# Mutational analysis of a nanobody designed against HypA

The target was the hydrogenase maturation factor HypA from Planctomycetales, a member of a family that helps deliver nickel to hydrogenases. The site comprised a helix, a neighboring β-strand and the loops that follow them. All structures and binding effects described here were computed rather than measured.

Target sequence: MHEMSLVQSLLGQVEALMREQQAESVVSIRVSVGRFSGVEPELFRSGYDTVVGLTPVRGAELELVDVPLESRCRACGRRFVHEQFRFECPSCRSRELDVERGEELILDSVTLEQAEESAVG

Starting nanobody: QVQLQESGGGLVQPGGSLRLSCAASGFTFPIEAMGWFRQAPGKEREFVAASSWIDGSTNYADSVKGRFTISTDNAKNTVYLQMNSLNSGDTAVYYCAAEGEVPLNPNHRVPIEYWGQGTQVTVSS

Co-folded model of the target and the binder:
Amino acid sequence: MHEMSLVQSLLGQVEALMREQQAESVVSIRVSVGRFSGVEPELFRSGYDTVVGLTPVRGAELELVDVPLESRCRACGRRFVHEQFRFECPSCRSRELDVERGEELILDSVTLEQAEESAVG
Amino acid sequence: QVQLQESGGGLVQPGGSLRLSCAASGFTFPIEAMGWFRQAPGKEREFVAASSWIDGSTNYADSVKGRFTISTDNAKNTVYLQMNSLNSGDTAVYYCAAEGEVPLNPNHRVPIEYWGQGTQVTVSS
Repeated sequence: MHEMSLVQSLLGQVEALMREQQAESVVSIRVSVGRFSGVEPELFRSGYDTVVGLTPVRGAELELVDVPLESRCRACGRRFVHEQFRFECPSCRSRELDVERGEELILDSVTLEQAEESAVG
Repeated sequence: QVQLQESGGGLVQPGGSLRLSCAASGFTFPIEAMGWFRQAPGKEREFVAASSWIDGSTNYADSVKGRFTISTDNAKNTVYLQMNSLNSGDTAVYYCAAEGEVPLNPNHRVPIEYWGQGTQVTVSS
């Protein structure tokens, strides 16, 4: 349910990009799935596979990239990837952190392919 | 009309050379890089070479380094691939690609890679 709504939103965005760029087809789509985004990658992929064939995006390969939780320490400025279940700076042990990545589902890139005709004879 | 127009493919003997050209026209976003990918029968498309129009850097796949040279004419939105010392492993459809970013919303720009229809290169013995 949640994943299906996100799939439909993604496909709408990609369809709009297709039209704006005058592409005939989409070759591939890369999506970052944050570990703390609340999105289950396998359910997202399943939803995508279920509906993509009914859209102009059909045939596009979906690449899902797992994005770990990443933060910047407010106390010392270090940027780090959280390991295991640690929510403290590995350098200074501060818990004053700004999460920078790992909480969202993000459309990273789209590969498009042009229409075949342009042949003048 | 958005278009990539490849040319220069063909049949060549092992050890021979070909020069591919690709002209971009009608793009609604600034092109930031152009390059080439290839696809042999039964294989996935693979990267060959790219040239950045931002800083002038070039990148090559390991399999073509020293044999292929990418060059650009930014005033004409055109990229070239000089292919020397060709061997049977270079047989493929070569696709021109153009890259840039488009806005999805005010805070999110999406990298777009736009591929042409390809030109066949065949290296025969």

Numbering is sequential along each chain, with no antibody scheme applied. In the starting model, the binder's CDR3 and adjoining framework ran along the target strand from L107 to Q114, and CDR1 lay against target Q21. Each candidate was made from, and compared with, the current lead, initially the starting nanobody.

## CDR1 and the end of the target helix

The affinity of the F29N/Y114W candidate was estimated to be far lower than that of the current lead. Binder F29 had rested on target Q21, while Y114 had packed against target Q21, A23, L112 and Q114. No reliable pose emerged, and the two mutations could not be judged separately.

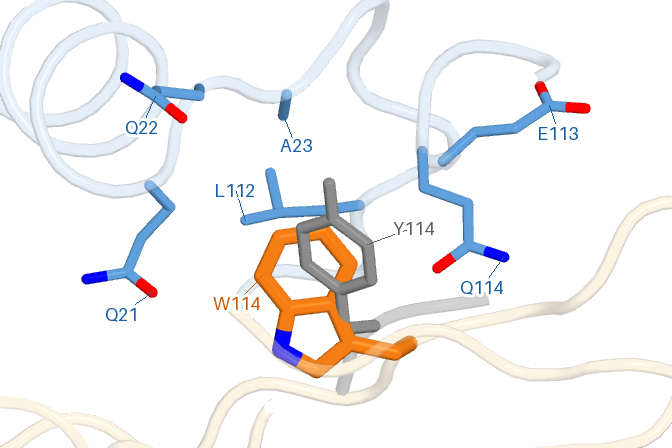
Y114W is shown with target Q21, A23, L112 and Q114, with the old side chain in gray, the new one in orange and target residues in blue. Dashes in these pictures mark polar contacts in a single prediction; only those that persist from model to model count as bonds in the text.

With F29S alone, the binder was predicted to grip the target far more loosely. The model again failed to settle on a pose, suggesting that a small polar side chain could not replace the phenyl ring against target Q21.

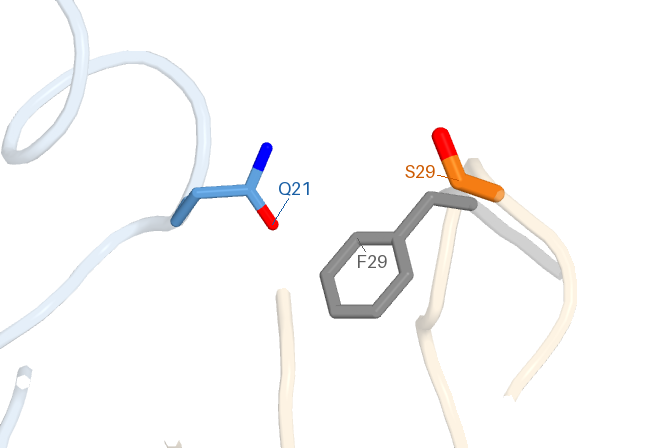
F29S is shown with target Q21.

## The paired strands and their flanks

N107D with P111L was predicted to stabilize the complex, and this candidate became the current lead. Binder position 107 had no persistent target contact as either residue. L111 kept proline's backbone hydrogen bonding to target V110, extended it to target D108 and packed on target S109. Binder H108 also gained contact with target I106. Leucine has the backbone NH that proline lacks, which may have lengthened the strand pairing.

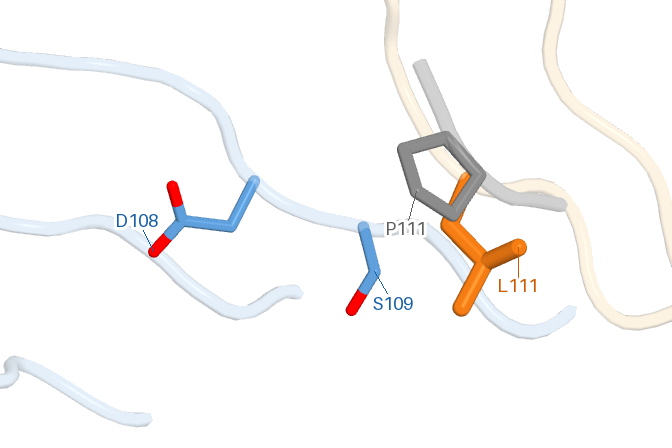
P111L is shown with target D108 and S109.

Carrying E113R, the binder was expected to bind much less strongly. Binder E113 had paired with the backbone of target V110 and L112 and packed on T111. In a different pose, R113 paired with target L112 and Q114 and lay against V27. The strands had apparently slipped out of register, although the contacts did not show why.

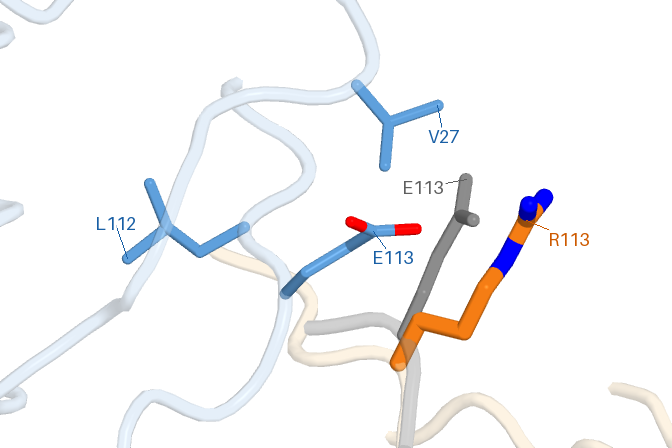
E113R is shown with target V27, L112 and E113, with the old binder laid onto the new pose.

The calculations indicated that T28L, in CDR1, was about neutral toward complex formation, and it was not retained. A hydrogen bond to target Q21 gave way to packing on target Q21 and Q22, apparently an even exchange.

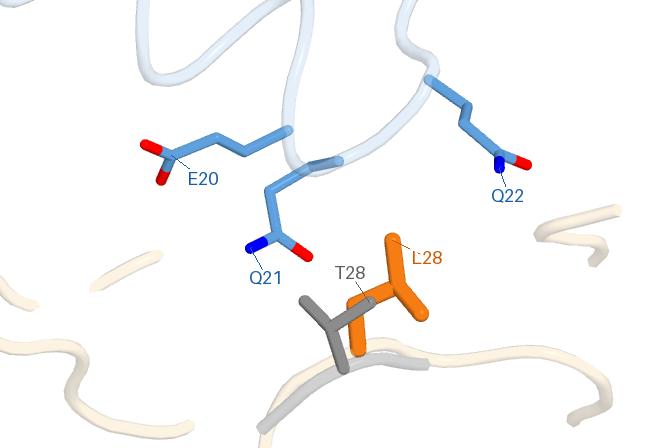
T28L is shown with target E20, Q21 and Q22.

With the reversion L111P, predicted binding was poorer. Proline kept the backbone bonding to target V110 but lost that to D108, along with the packing on S109. Because binder D107 remained, this candidate isolated the benefit of leucine over proline.

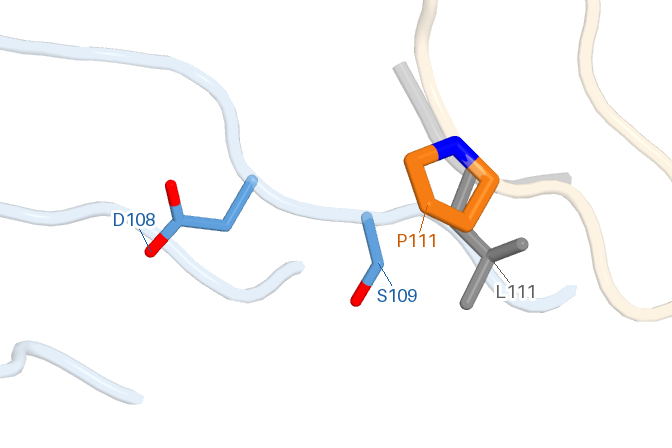
L111P is shown with target D108 and S109.

The L104A candidate's estimated affinity was close to that of the current lead, which stayed in place. Shortening this CDR3 side chain removed its packing on target Q13, while hydrogen bonds appeared from binder Q3 to target E117 and from binder E113 to target T111. The Q13 contact was either minor or compensated.

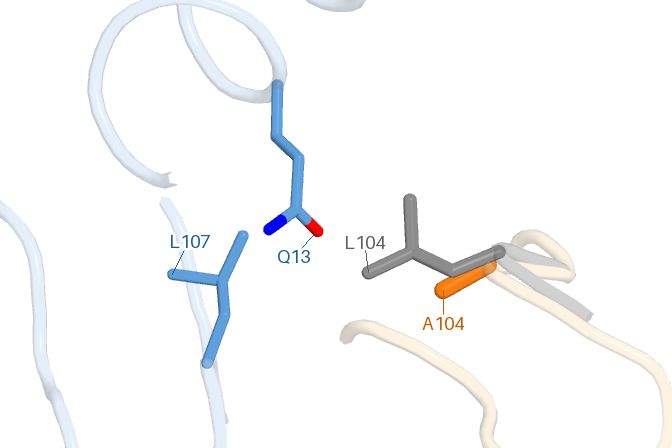
L104A is shown with target Q13 and L107.

Once V110Y was made, the binder's modelled grip loosened. Valine had packed on target L107 and S109, whereas tyrosine reached target L17, L107, D108 and V110. Binder H108 lost its hydrogen bond to the backbone of target L107, so the ring may have gained its wider contact by disturbing the neighboring loop.

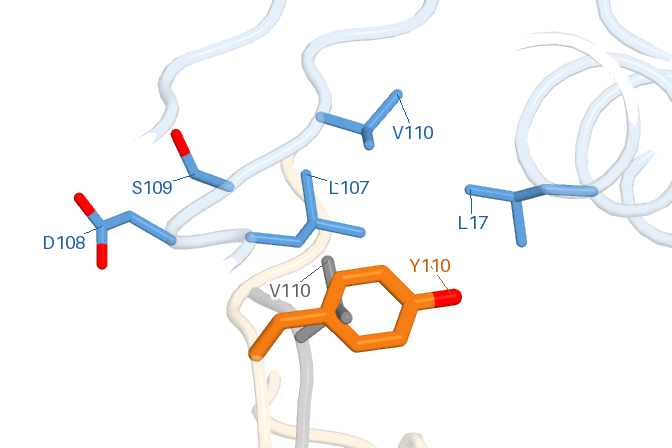
V110Y is shown with target L17, L107, D108, S109 and V110.

Together, F27W and L111K were predicted to destabilize the complex. Binder position 27 had no lasting target contact before or after, and K111 preserved leucine's contacts. Binder E113 gained a hydrogen bond to target T111, but V2 and Y114 lost theirs to target Q22, and Y114 no longer packed on target Q21. The damage seemed to center on the helix end, though neither mutation could be singled out.

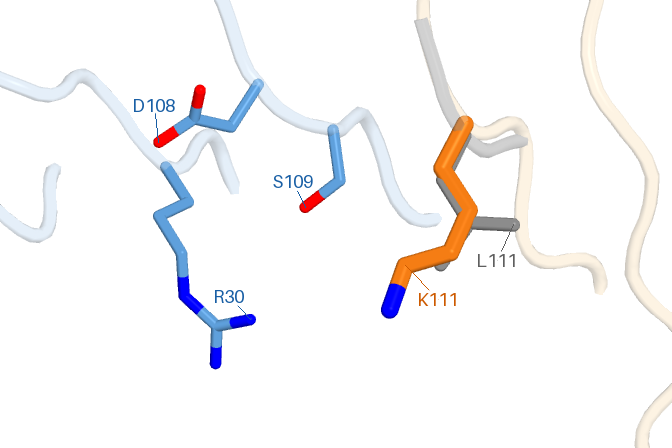
L111K is shown with target R30, D108 and S109.

## The helix face and the CDR3 strand

With F29I, the binder was expected to bind far less strongly. Isoleucine only grazed target Q21, where phenylalanine had packed. Binder Y114 gained a hydrogen bond to target Q21 but lost its packing on target A23, and both it and V2 lost their bonds to target Q22. Taken with F29S, this suggested that the site needed the reach and flat face of the ring, beyond hydrophobicity alone.

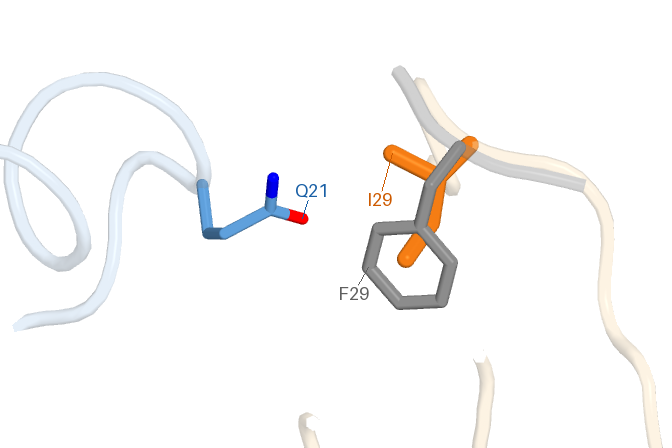
F29I is shown with target Q21.

In the calculations, the combination of F29Y, L111I, I112P and E113F strongly disfavored complex formation. It yielded no dependable pose. The mutations altered both the contact with target Q21 and the paired strand, where binder I112 had packed on target L17 and L112. Proline often disrupts strands, but its role here was not isolated.

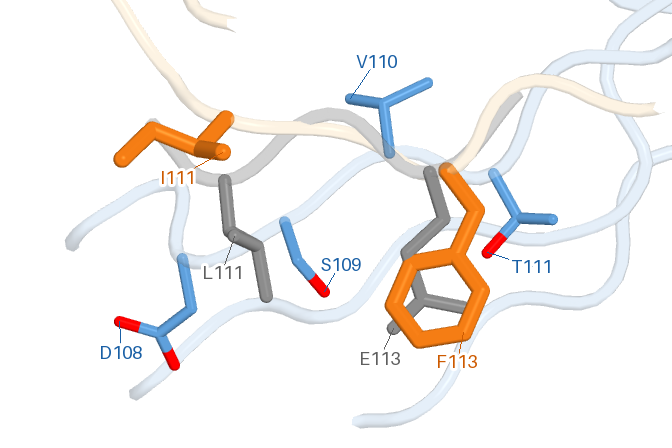
E113F and L111I are shown with target D108 through T111, with the variant laid onto the earlier design's pose.

With V110F and L111Y, binding was predicted to be much poorer. The original residues had covered target L107 through V110, and the candidate could not be placed with confidence. Adjacent aromatic rings may have been too bulky for this stretch.

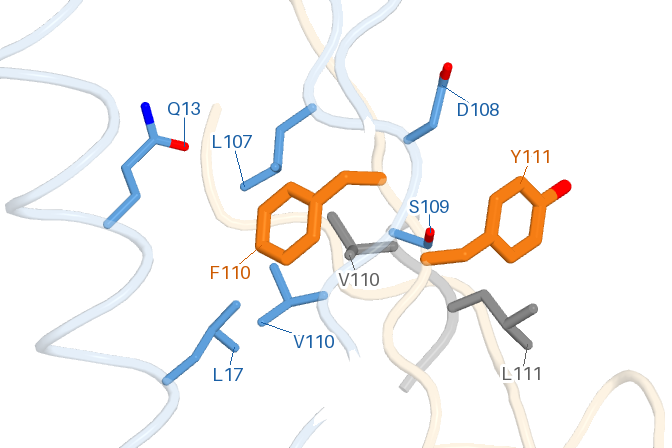
V110F and L111Y are shown with target L17 and L107 through V110.

The affinity estimated for L104S was similar to that of the current lead, and the mutation was not kept. Serine made only marginal contact with target Q13, and binder H108 lost its bond to the backbone of target L107. As with alanine, giving up leucine's packing appeared to cost little.

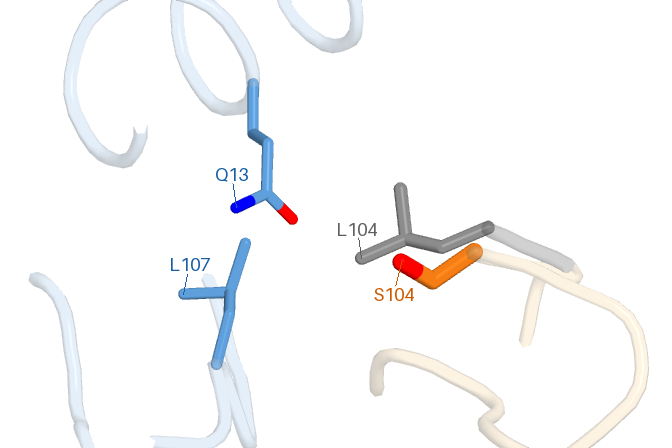
L104S is shown with target Q13 and L107.

After E113H, the binder was predicted to grip the target more tightly, making this candidate the current lead. Like glutamate, histidine paired with the backbone of target V110 and L112 and packed on T111. Binder W115 gained packing on target E113, while Y114 lost its bond to target Q22. These small changes did not clearly explain the gain, but histidine preserved the register that arginine had shifted.

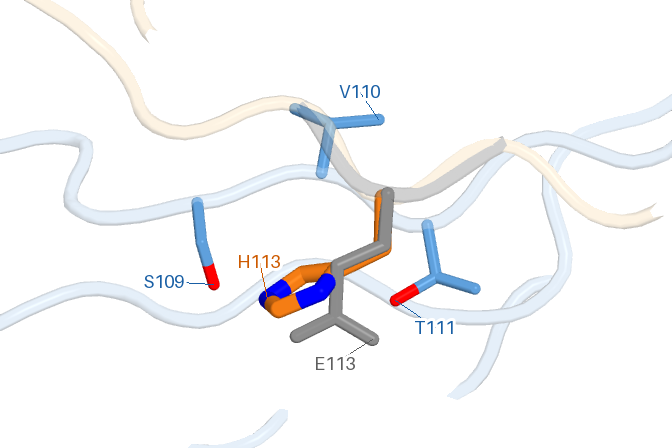
E113H is shown with target S109, V110 and T111.

## CDR3 side chains between helix and strand

The set V102Y, L104Y, L111F and Y114R was predicted to destabilize the complex severely. The pose shifted, and neither new tyrosine held a target contact, whereas V102 had brushed target L17 and Q21 and L104 had packed on Q13. F111 left the target strand for R35, and R114 left the patch around target A23 and L112 for a salt bridge with E42. Binder V2, I112 and W115 also lost packing. The new contacts apparently could not replace the original ones.

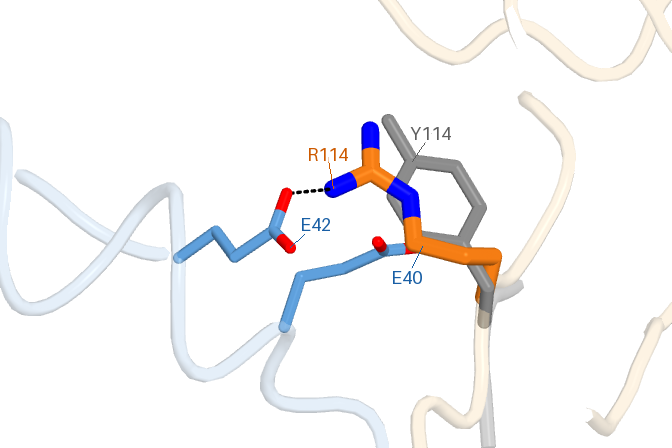
Y114R is shown with target E40 and E42, with the old binder laid onto the new pose.

Carrying V110I, the binder was expected to bind much less strongly. The side chain moved from target L107 and S109 to L17 and L112, and binder Y114 lost contact with target A23. One added methyl group thus seemed to reseat the strand. Every larger residue tried here had fared worse in the predictions, although size alone did not explain the severity with isoleucine.

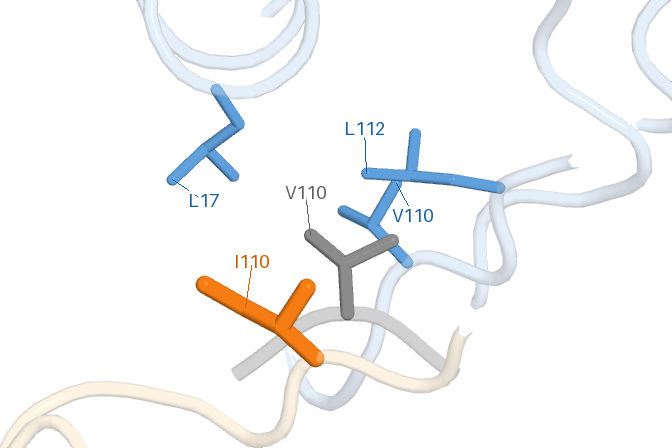
V110I is shown with target L17, V110 and L112, with the old binder laid onto the new pose.

The calculations indicated that T28R, F29V, L111R and I112S together strongly disfavored complex formation. No credible pose was found. The replaced residues had engaged target Q21, L17 and the strand. Losing F29 might have sufficed, given the earlier single mutations, but the individual effects were unresolved.

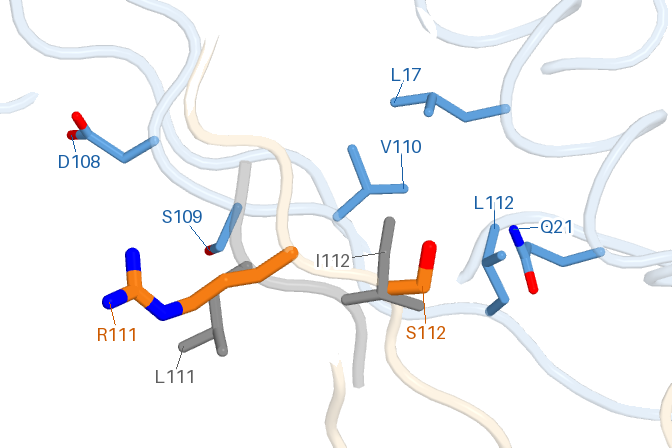
L111R and I112S are shown with target L17, Q21, D108 through V110 and L112, with the variant laid onto the earlier design's pose.

With E101W, P103R, N105S and Y114F, predicted binding was better, and the candidate became the current lead. Binder positions 101, 103 and 105 had lacked stable target contacts, and afterward only W101 lightly touched target D108. F114 kept tyrosine's packing on target Q21, A23, L112 and Q114 but lacked its hydrogen bond to the Q21 backbone. Binder V102 and V110 gained packing on target L17, while W115 lost that on target E113. A closer fit to the helix may have helped, though no single mutation could be credited.

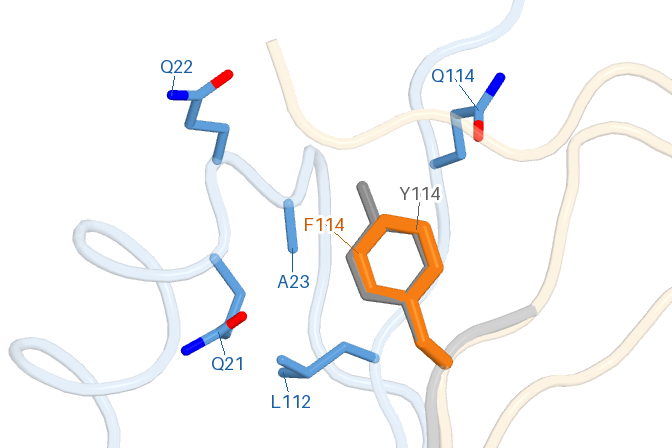
Y114F is shown with target Q21, Q22, A23, L112 and Q114.

## The resulting interface

The best design carried E101W, P103R, N105S, N107D, P111L, E113H and Y114F. Its interface was modelled with confidence, and its predicted binding was far better than that of the starting nanobody.

Final sequence: QVQLQESGGGLVQPGGSLRLSCAASGFTFPIEAMGWFRQAPGKEREFVAASSWIDGSTNYADSVKGRFTISTDNAKNTVYLQMNSLNSGDTAVYYCAAEGWVRLSPDHRVLIHFWGQGTQVTVSS

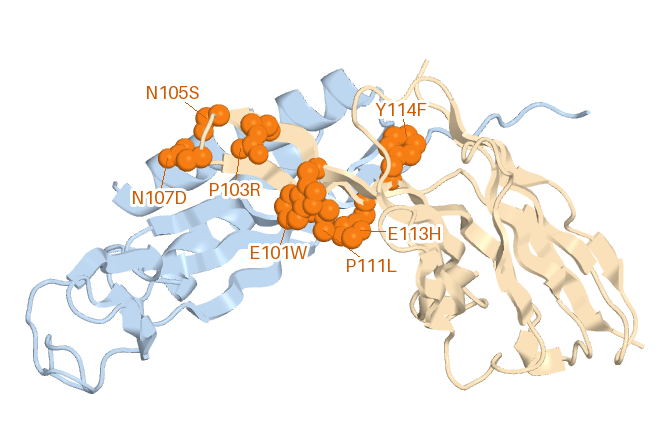
The whole final complex is shown with the target in pale blue, the binder in pale orange and side chains that differ from the start as orange spheres.

The predictions favored a binder whose backbone paired with the target strand from D108 to Q114, through positions 111, 113 and 115. Leucine was preferred to proline at 111, and histidine to glutamate at 113. Hydrophobic packing accompanied this pairing: binder V102, V110 and I112 met target L17, a six-membered aromatic ring at 114 covered target Q21, A23, L112 and Q114, and W115 lay on target V27 and T111. In CDR1, the predictions favored phenylalanine at 29 against target Q21, while positions 28 and 104 tolerated the substitutions tried.

The predictions argued against smaller side chains at binder position 29, anything larger than valine at 110, proline in the paired strand and arginine at 113. New contacts brought no predicted advantage when they came at the expense of the strand register or the packing at the end of the target helix.